User: The target is a GCN5-related N-acetyltransferase from Sulfolobales, possibly a single domain of it: MLIRKAEPKDIDSVADMFERMYTLNSEFDPLLQVHDEISERLKRSLVEDLKSEDSLVAVAEDGGKVIGAVRVRLERREYYIPEKMAVIEEIYVMPGYRREGVGEKLVDFVISELSKKGARSIMARFPAKNIIAESFYRKRGFREIHYEFIKRI
The starting design is a 63-residue minibinder: RPDRLDHIEILVNLFYDYFGDDTDPAIDETADRAIALVEEDPDNFREAANLLAGFVQERERQQ

The two are predicted to dock like this:
Amino acid sequence: MLIRKAEPKDIDSVADMFERMYTLNSEFDPLLQVHDEISERLKRSLVEDLKSEDSLVAVAEDGGKVIGAVRVRLERREYYIPEKMAVIEEIYVMPGYRREGVGEKLVDFVISELSKKGARSIMARFPAKNIIAESFYRKRGFREIHYEFIKRI
Amino acid sequence: RPDRLDHIEILVNLFYDYFGDDTDPAIDETADRAIALVEEDPDNFREAANLLAGFVQERERQQ
């Protein structure tokens, strides 16, 4: 299994994976509904992000097949230091790759790449009710830094 | 809802990533039970997800 930076040939596979992740997220809250144009929007943003210094897209490849993907974007924080903070926006691993640590390897890869560029921290974003994701990140040394609460009006 | 089988499988992948190299058979048993719940009836998705989450939370308390 190989972890590498994504290339233009990977865009369709990565977009499909991230759409599946966002569709799963809708199970955690009704206000996480997927936009009707999500597929086109994901492909467009991935094309842009492959060209950007403010993002990193990586894939896990097994036997020439993309089986997982992760996207990190720099988020601007106007009133804090550092002013740019890396955020794991999407991570997805195909079903059937149990015990291969694909998610952990994708996270380790993006941390390593960001460290080479001088980053000293990284954030992850995930649905509040996804307890399994919370535990995965906590075990890897992540902790909460910010809360967003929602109220229907 | 055939997409819910995909959804529980994604959570199962993350569940295994949490445990890493841990070979406790209860991990496999729990994952198999969660998948079976959704295979039997996709409306069991929330129960299946809670089964996985509860197992993880119990193991966190034992650290």
Where does it sit?

Advisor: Its first helix lies across target Leu24, Tyr92, Ile132 and Phe136, with charged Arg20, Glu27, Arg98 and Arg99 nearby. Its second helix reaches Arg98 and Arg99, and its third meets Glu27, Ile131 and Ile132. Every structure and binding outcome here comes from computation, not experiment.

User: Each round edits the best design so far. Round 1 changes binder Asp3 to Tyr, in the first helix. What happens? Asp3 only grazes target Thr23.

Advisor: The edit is predicted to weaken binding. The ring merely brushes target Glu27, and binder Leu14 loses target Ile132, so it seems to gain little here.

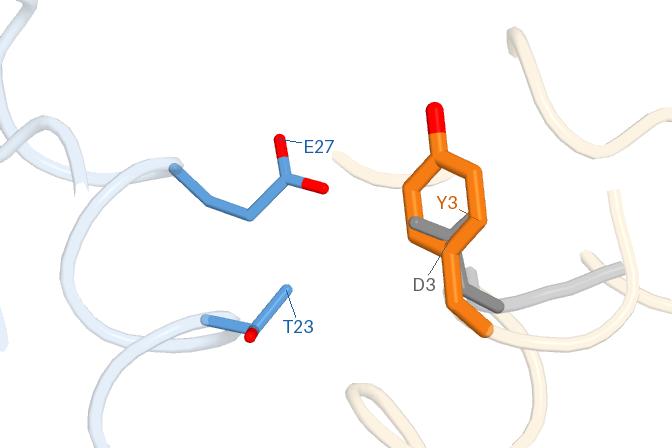
Asp3 to Tyr near Thr23 and Glu27, with the old side chain gray, the new one orange and target residues blue. Throughout, dashed lines are the polar contacts of just the one model drawn; the text goes by what most predictions agree on, which may be fewer bonds.

User: Round 2 combines Arg4 to Asp, Asn13 to Ser and Glu60 to His. On the target, Arg4 salt-bridges Glu27, Asn13 hydrogen-bonds to the Val93 and Met94 backbone, and Glu60 bonds to Ser135.

Advisor: Predicted binding is about the same, and the start stays. Asp4 faces Glu27's like charge, Ser13 rests on Val93, and His60 has no stable partner. New contacts, including binder Phe15 with target Ile132, may compensate.

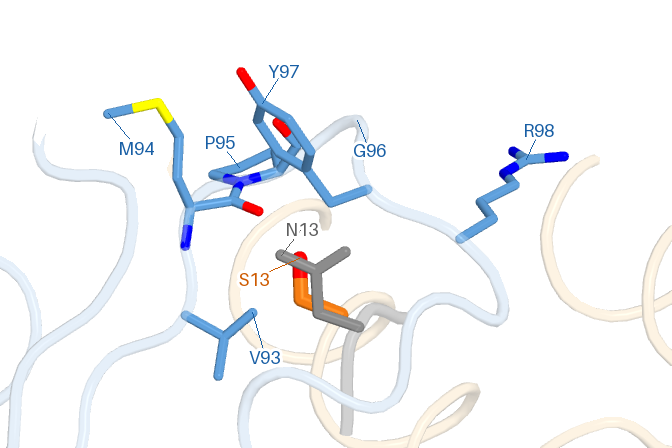
Asn13 to Ser beside target Val93 through Arg98.

User: Round 3 tries Tyr16 to Arg, in the first helix. Tyr16 lies against target Arg98 and Arg99.

Advisor: This is expected to reduce affinity. Arg16 keeps only Arg98, probably trading favorable ring packing for repulsion between positive charges.

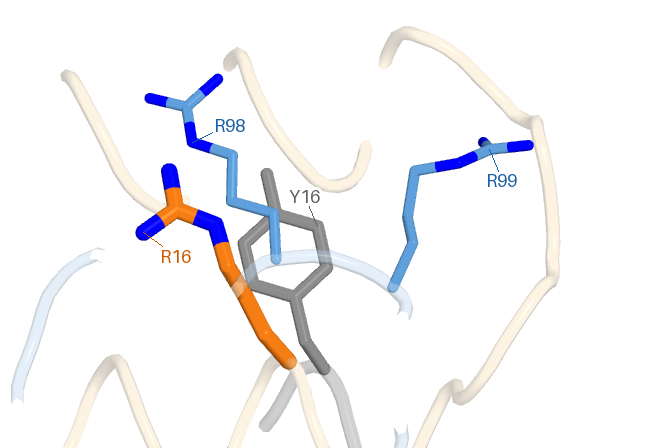
Tyr16 to Arg with target Arg98 and Arg99.

User: What about Arg1 to Pro in round 4? This terminal residue hardly reaches target Glu27.

Advisor: Binding is predicted to be essentially unchanged, and the edit is not kept. Pro1 makes no lasting contact, suggesting this end contributes little.

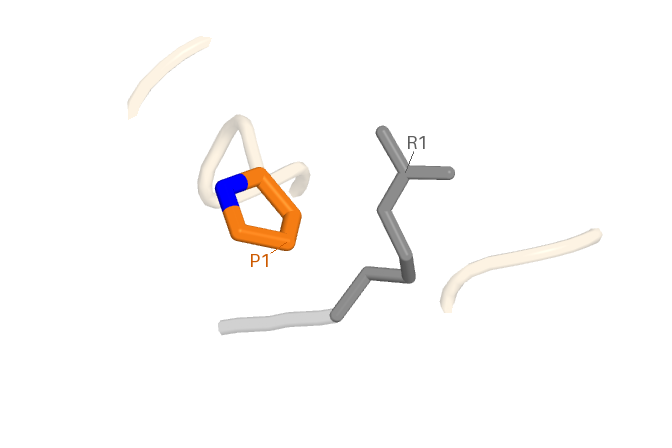
Arg1 to Pro, with the old binder laid onto the new pose and no target residue close enough to draw.

User: Round 5 makes Phe45 to Asn and Leu52 to Ile in the third helix, where they touch target Glu27 and Ile132 respectively.

Advisor: Together they are predicted to impair binding. Asn45 hydrogen-bonds to Glu27 and Ile52 keeps Ile132, but binder Leu11 loses it. An exposed hydrogen bond may poorly replace a ring, though either edit could be responsible.

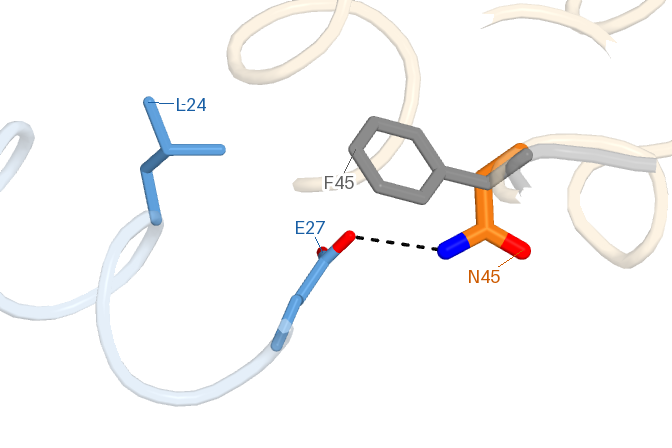
Phe45 to Asn near target Leu24 and Glu27.

User: Round 6 changes Asn13 to Tyr, at the position bonded to the target's Val93 and Met94 backbone.

Advisor: The design is predicted to bind more weakly. Tyr13 touches target Val93, Val102 and Gly103, bonding to Gly103's backbone, but binder Leu14 loses target Ile132 and Phe136. The bulky ring probably unseats its neighbor.

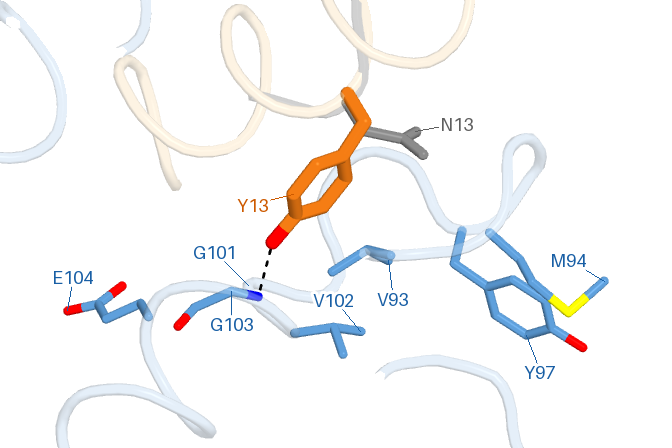
Asn13 to Tyr among target Val93, Met94, Val102 and Gly103.

User: In round 7, Ala53 to Ile enlarges a third-helix residue resting on target Ile131.

Advisor: Affinity is expected to fall. Ile53 touches both Ile131 and Ile132, so the contacts don't explain the loss; crowding is possible.

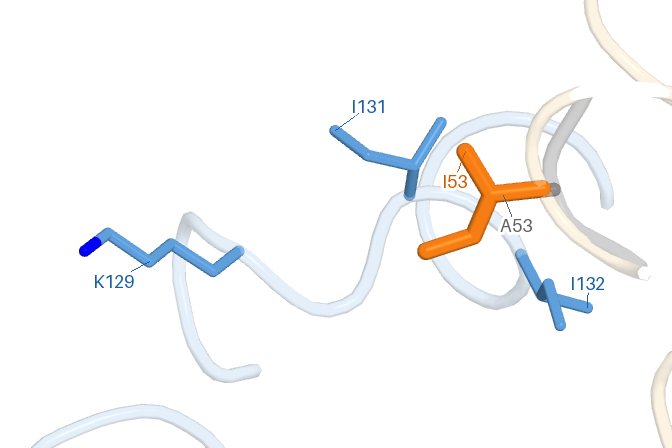
Ala53 to Ile beside target Lys129, Ile131 and Ile132.

User: Round 8 is Glu9 to Ala. Glu9, in the first helix, leans on target Pro95.

Advisor: This is predicted to improve binding and becomes the best design so far. Ala9 keeps Pro95, while binder Ile10, Asn13 and Tyr16 add contacts with target Arg20, Val93 and Arg98 respectively. A small, helix-favoring residue may let the helix settle better.

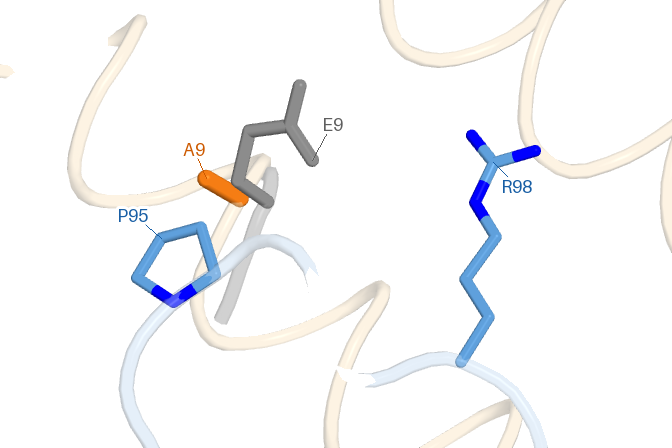
Glu9 to Ala with target Pro95 and Arg98.

User: With Ala9 in place, round 9 tries Asn13 to Asp. Asn13 now packs against target Val93 alongside its backbone bonds.

Advisor: It is predicted to weaken binding sharply. Asp13 shifts to target Pro95 and the Gly96 backbone. Lacking asparagine's hydrogen-bond donor, it probably cannot satisfy backbone carbonyls, and burying its charge is costly.

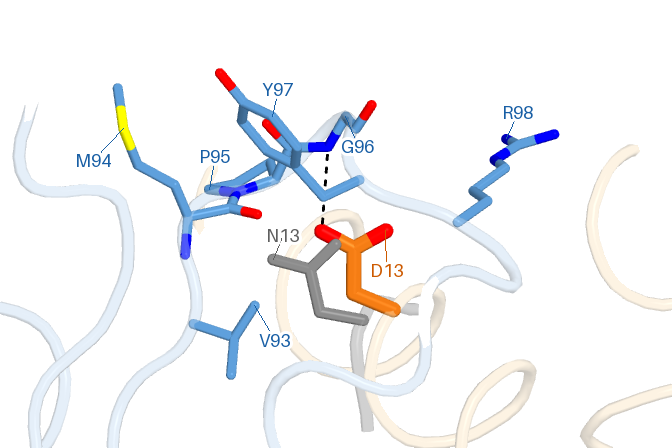
Asn13 to Asp beside target Val93 through Arg98.

User: Round 10 brings Asp6 to Glu, Asp22 to His and Asp24 to Asn. Asp6 salt-bridges target Arg20. In the binder's loop, Asp22's backbone bonds to target Arg99, which Asp24 skims.

Advisor: The set is expected to reduce affinity. Glu6 keeps the bridge and bonds to target Tyr92, but both loop residues let go. Removing acids near Arg99 may contribute.

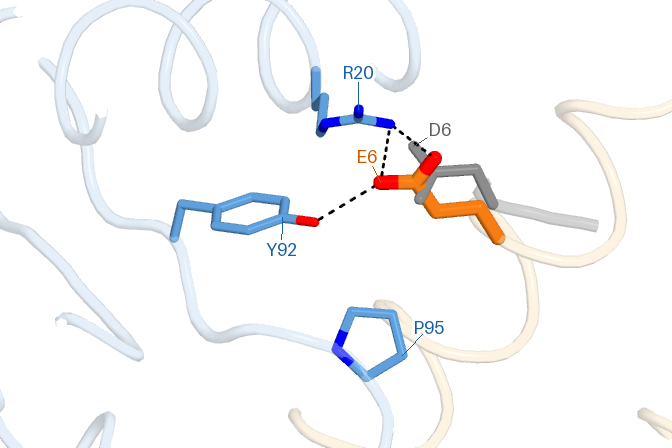
Asp6 to Glu with target Arg20, Tyr92 and Pro95.

User: Round 11 has Ala9 to Lys, Asp32 to Glu and Phe45 to Leu. Ala9 and Phe45 touch target Pro95 and Glu27, and Asp32 salt-bridges target Arg98.

Advisor: This design is predicted to bind far more weakly. Lys9 and Leu45 keep their partners, but Glu32 loses the bridge, and the contacts gained with Ala9 vanish. Both losses could matter.

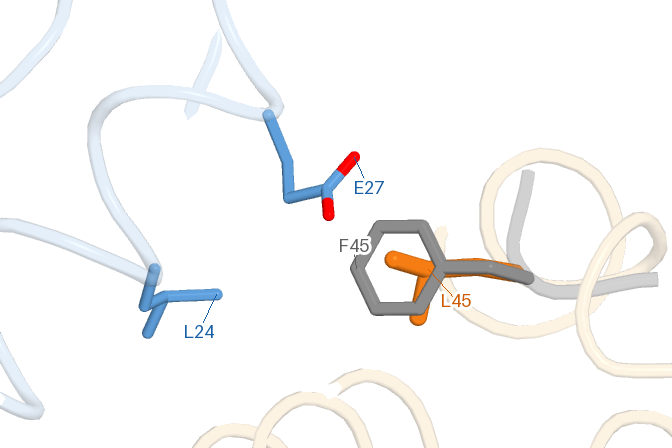
Phe45 to Leu near target Leu24 and Glu27.

User: Round 12 pairs Leu11 to Ile with Thr23 to Phe. Leu11 nestles against target Leu24, Phe28 and Ile132; the binder's loop residue Thr23 grazes target Arg99.

Advisor: The pair is predicted to impair binding greatly. Ile11 misses Phe28, binder Leu14 loses Ile132, and Phe23 still only grazes Arg99. Isoleucine's branching may fit this hydrophobic patch poorly, though it isn't tested alone.

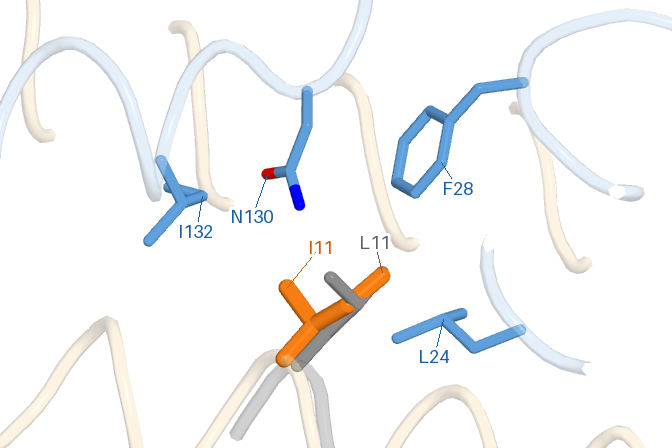
Leu11 to Ile among target Leu24, Phe28 and Ile132.

User: Round 13 makes Asp17 to Ile and Tyr18 to Asn. Asp17 bonds to the target's Val102 and Gly103 backbone and touches Phe136; Tyr18 lies on target Ser135 and Lys139.

Advisor: Expected affinity drops steeply. Ile17 keeps only Phe136, while Asn18 adds hydrogen bonds but stops packing against Lys139. Aspartate suits the exposed backbone amides at the start of a target helix, so its removal is a plausible cause, as is the missing ring.

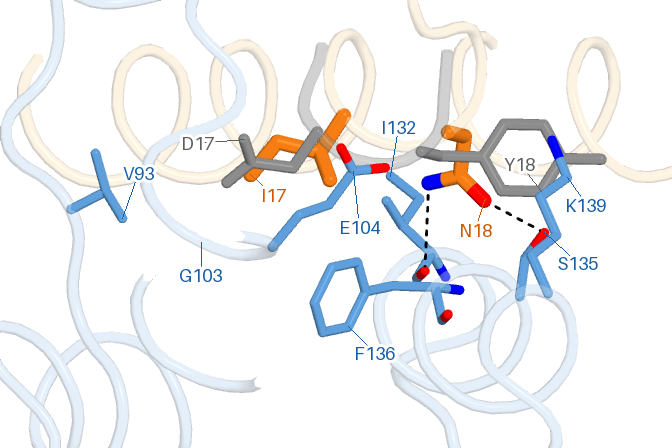
Asp17 to Ile and Tyr18 to Asn near target Gly103, Ser135, Phe136 and Lys139.

User: Round 14 combines Asp6 to Glu, Leu14 to Val and Glu60 to His. Asp6 pairs with target Arg20, Leu14 covers target Ile132, Ala133 and Phe136, and Glu60 bonds to target Ser135.

Advisor: These are predicted to weaken binding. Glu6 again adds Tyr92, His60 disengages, and Val14 misses Ala133. The shorter valine may underfill the patch, but its share is uncertain.

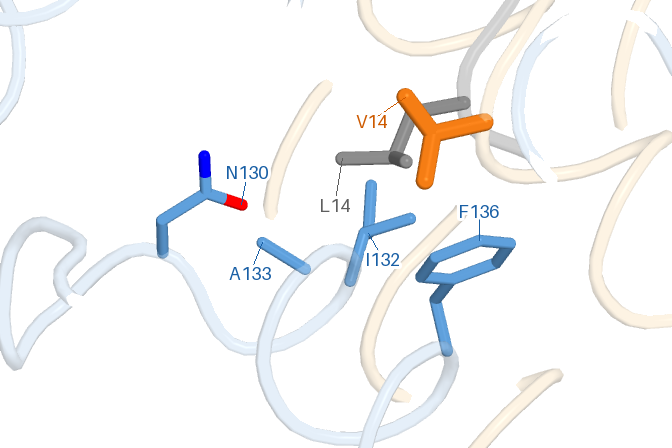
Leu14 to Val against target Ile132, Ala133 and Phe136.

User: Round 15 tries Tyr18 to Gln, Thr23 to Asp and Leu52 to Val. On the target, Tyr18 touches Ser135 and Lys139, Thr23 skims Arg99, and Leu52 meets Ile132.

Advisor: Much weaker binding is predicted. Gln18 bonds to the Phe136 backbone but no longer packs against Lys139, and Asp23 has no steady partner. Val52 keeps Ile132, which binder Leu11 loses. Reduced hydrophobic cover may be the shared cost.

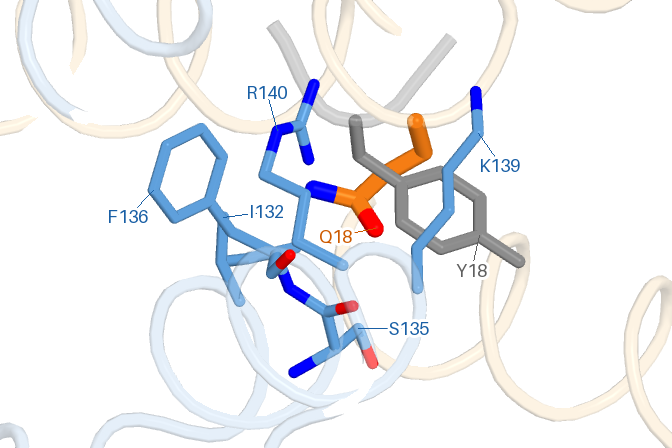
Tyr18 to Gln near target Ser135, Phe136 and Lys139.

User: Round 16 makes His7 to Asn and Ala49 to Tyr. His7 touches target Thr23 and hydrogen-bonds to Glu27 and the Leu24 backbone; Ala49, in the third helix, has no stable contact.

Advisor: The pair is expected to enhance affinity, giving a new best design so far. Asn7 preserves both bonds. Tyr49 packs against target Phe28 and Ile132 and bonds to the Lys129 and Ile131 backbone, apparently filling unused space, though Asn7 may also help.

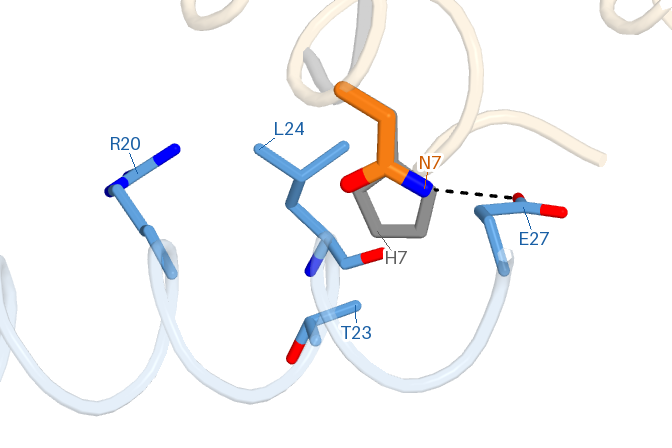
His7 to Asn with target Arg20, Thr23, Leu24 and Glu27.

User: From there, round 17 tries Arg46 to Phe, Tyr49 to Lys and Glu60 to Arg. Arg46 bonds to the target's Glu27 backbone, Tyr49 spans Phe28 and Ile132, and Glu60 bonds to Ser135.

Advisor: The combination is predicted to impair binding. Phe46 only brushes Glu27, and Lys49 retains just Phe28. Arg60 salt-bridges target Glu134 but nears target Arg138. Lost packing and backbone bonds probably outweigh that bridge.

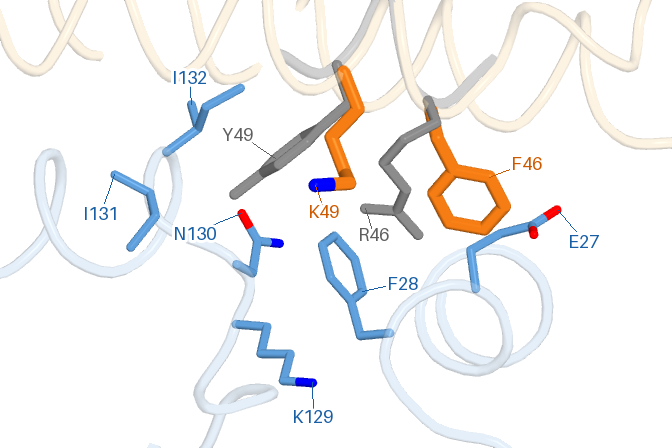
Tyr49 to Lys and Arg46 to Phe near target Glu27, Phe28 and Ile132.

User: Round 18 changes Tyr49 to His alone, replacing the ring against target Phe28 and Ile132.

Advisor: It is predicted to bind more weakly. His49 keeps Phe28 and the backbone bonds but trades Ile132 for Ile131, suggesting tyrosine's larger, less polar ring fits better.

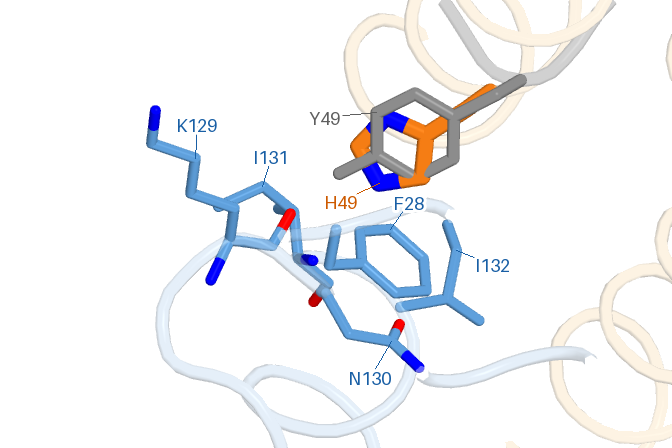
Tyr49 to His among target Phe28, Lys129, Ile131 and Ile132.

User: Round 19 brings Asp3 to Tyr, Ile10 to Phe and Asn13 to Ser. On the target, Asp3 now touches Thr23, Ile10 meets Arg20, Leu24 and Tyr92, and Asn13 holds the Val93 and Met94 backbone.

Advisor: The trio is predicted to strengthen binding and is kept. Tyr3 lies on Arg20 and Thr23, Phe10 reaches Leu24, Ile91, Tyr92 and Val93, and Ser13 makes only glancing contact. Serine may leave room for Phe10 against the target's strand. No edit can take sole credit, and Tyr3's earlier result suggests context matters.

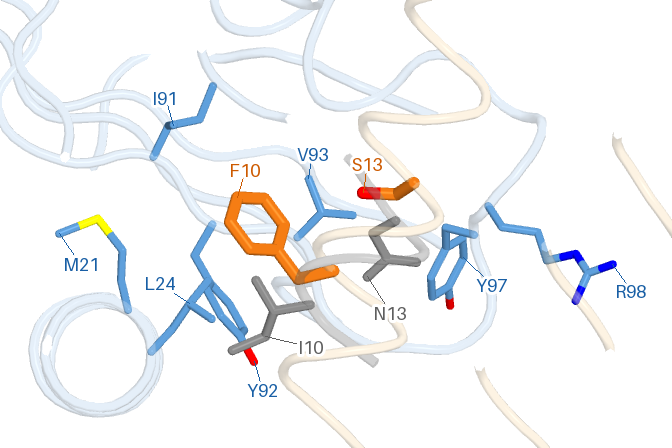
Ile10 to Phe and Asn13 to Ser near target Leu24, Ile91, Tyr92 and Val93.

User: Which design is best overall?

Advisor: Round 19's, carrying Tyr3, Asn7, Ala9, Phe10, Ser13 and Tyr49. It has a confidently modelled interface and is predicted to bind far more tightly than the start: RPYRLDNIAFLVSLFYDYFGDDTDPAIDETADRAIALVEEDPDNFREAYNLLAGFVQERERQQ

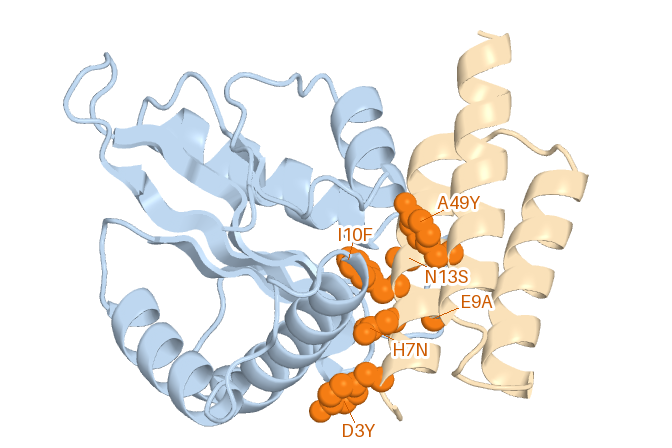
The final complex, with the target pale blue, the binder pale orange and side chains that differ from the start as orange spheres.

User: What does this target want from a binder?

Advisor: The predictions favor hydrophobic cover from binder Phe10, Leu11 and Leu14 across target Leu24, the Ile91 to Val93 strand and Phe136, with Tyr49 against target Phe28 and Ile132. They favor small residues at binder positions 9 and 53, and a compact, neutral one at 13. Around this core, they favor binder Tyr16 and Tyr18 against target Arg98 and Lys139, Asp17 at the target's Gly103 backbone, and binder aspartates 6, 28 and 32 facing target Arg20, Arg99 and Arg98.

They disfavor arginine at binder position 16, tyrosine or aspartate at 13, and histidine at 49. Less certainly, since these edits come in groups, they disfavor replacing the core leucines with isoleucine or valine, or trading rings for small polar residues, even when new hydrogen bonds form.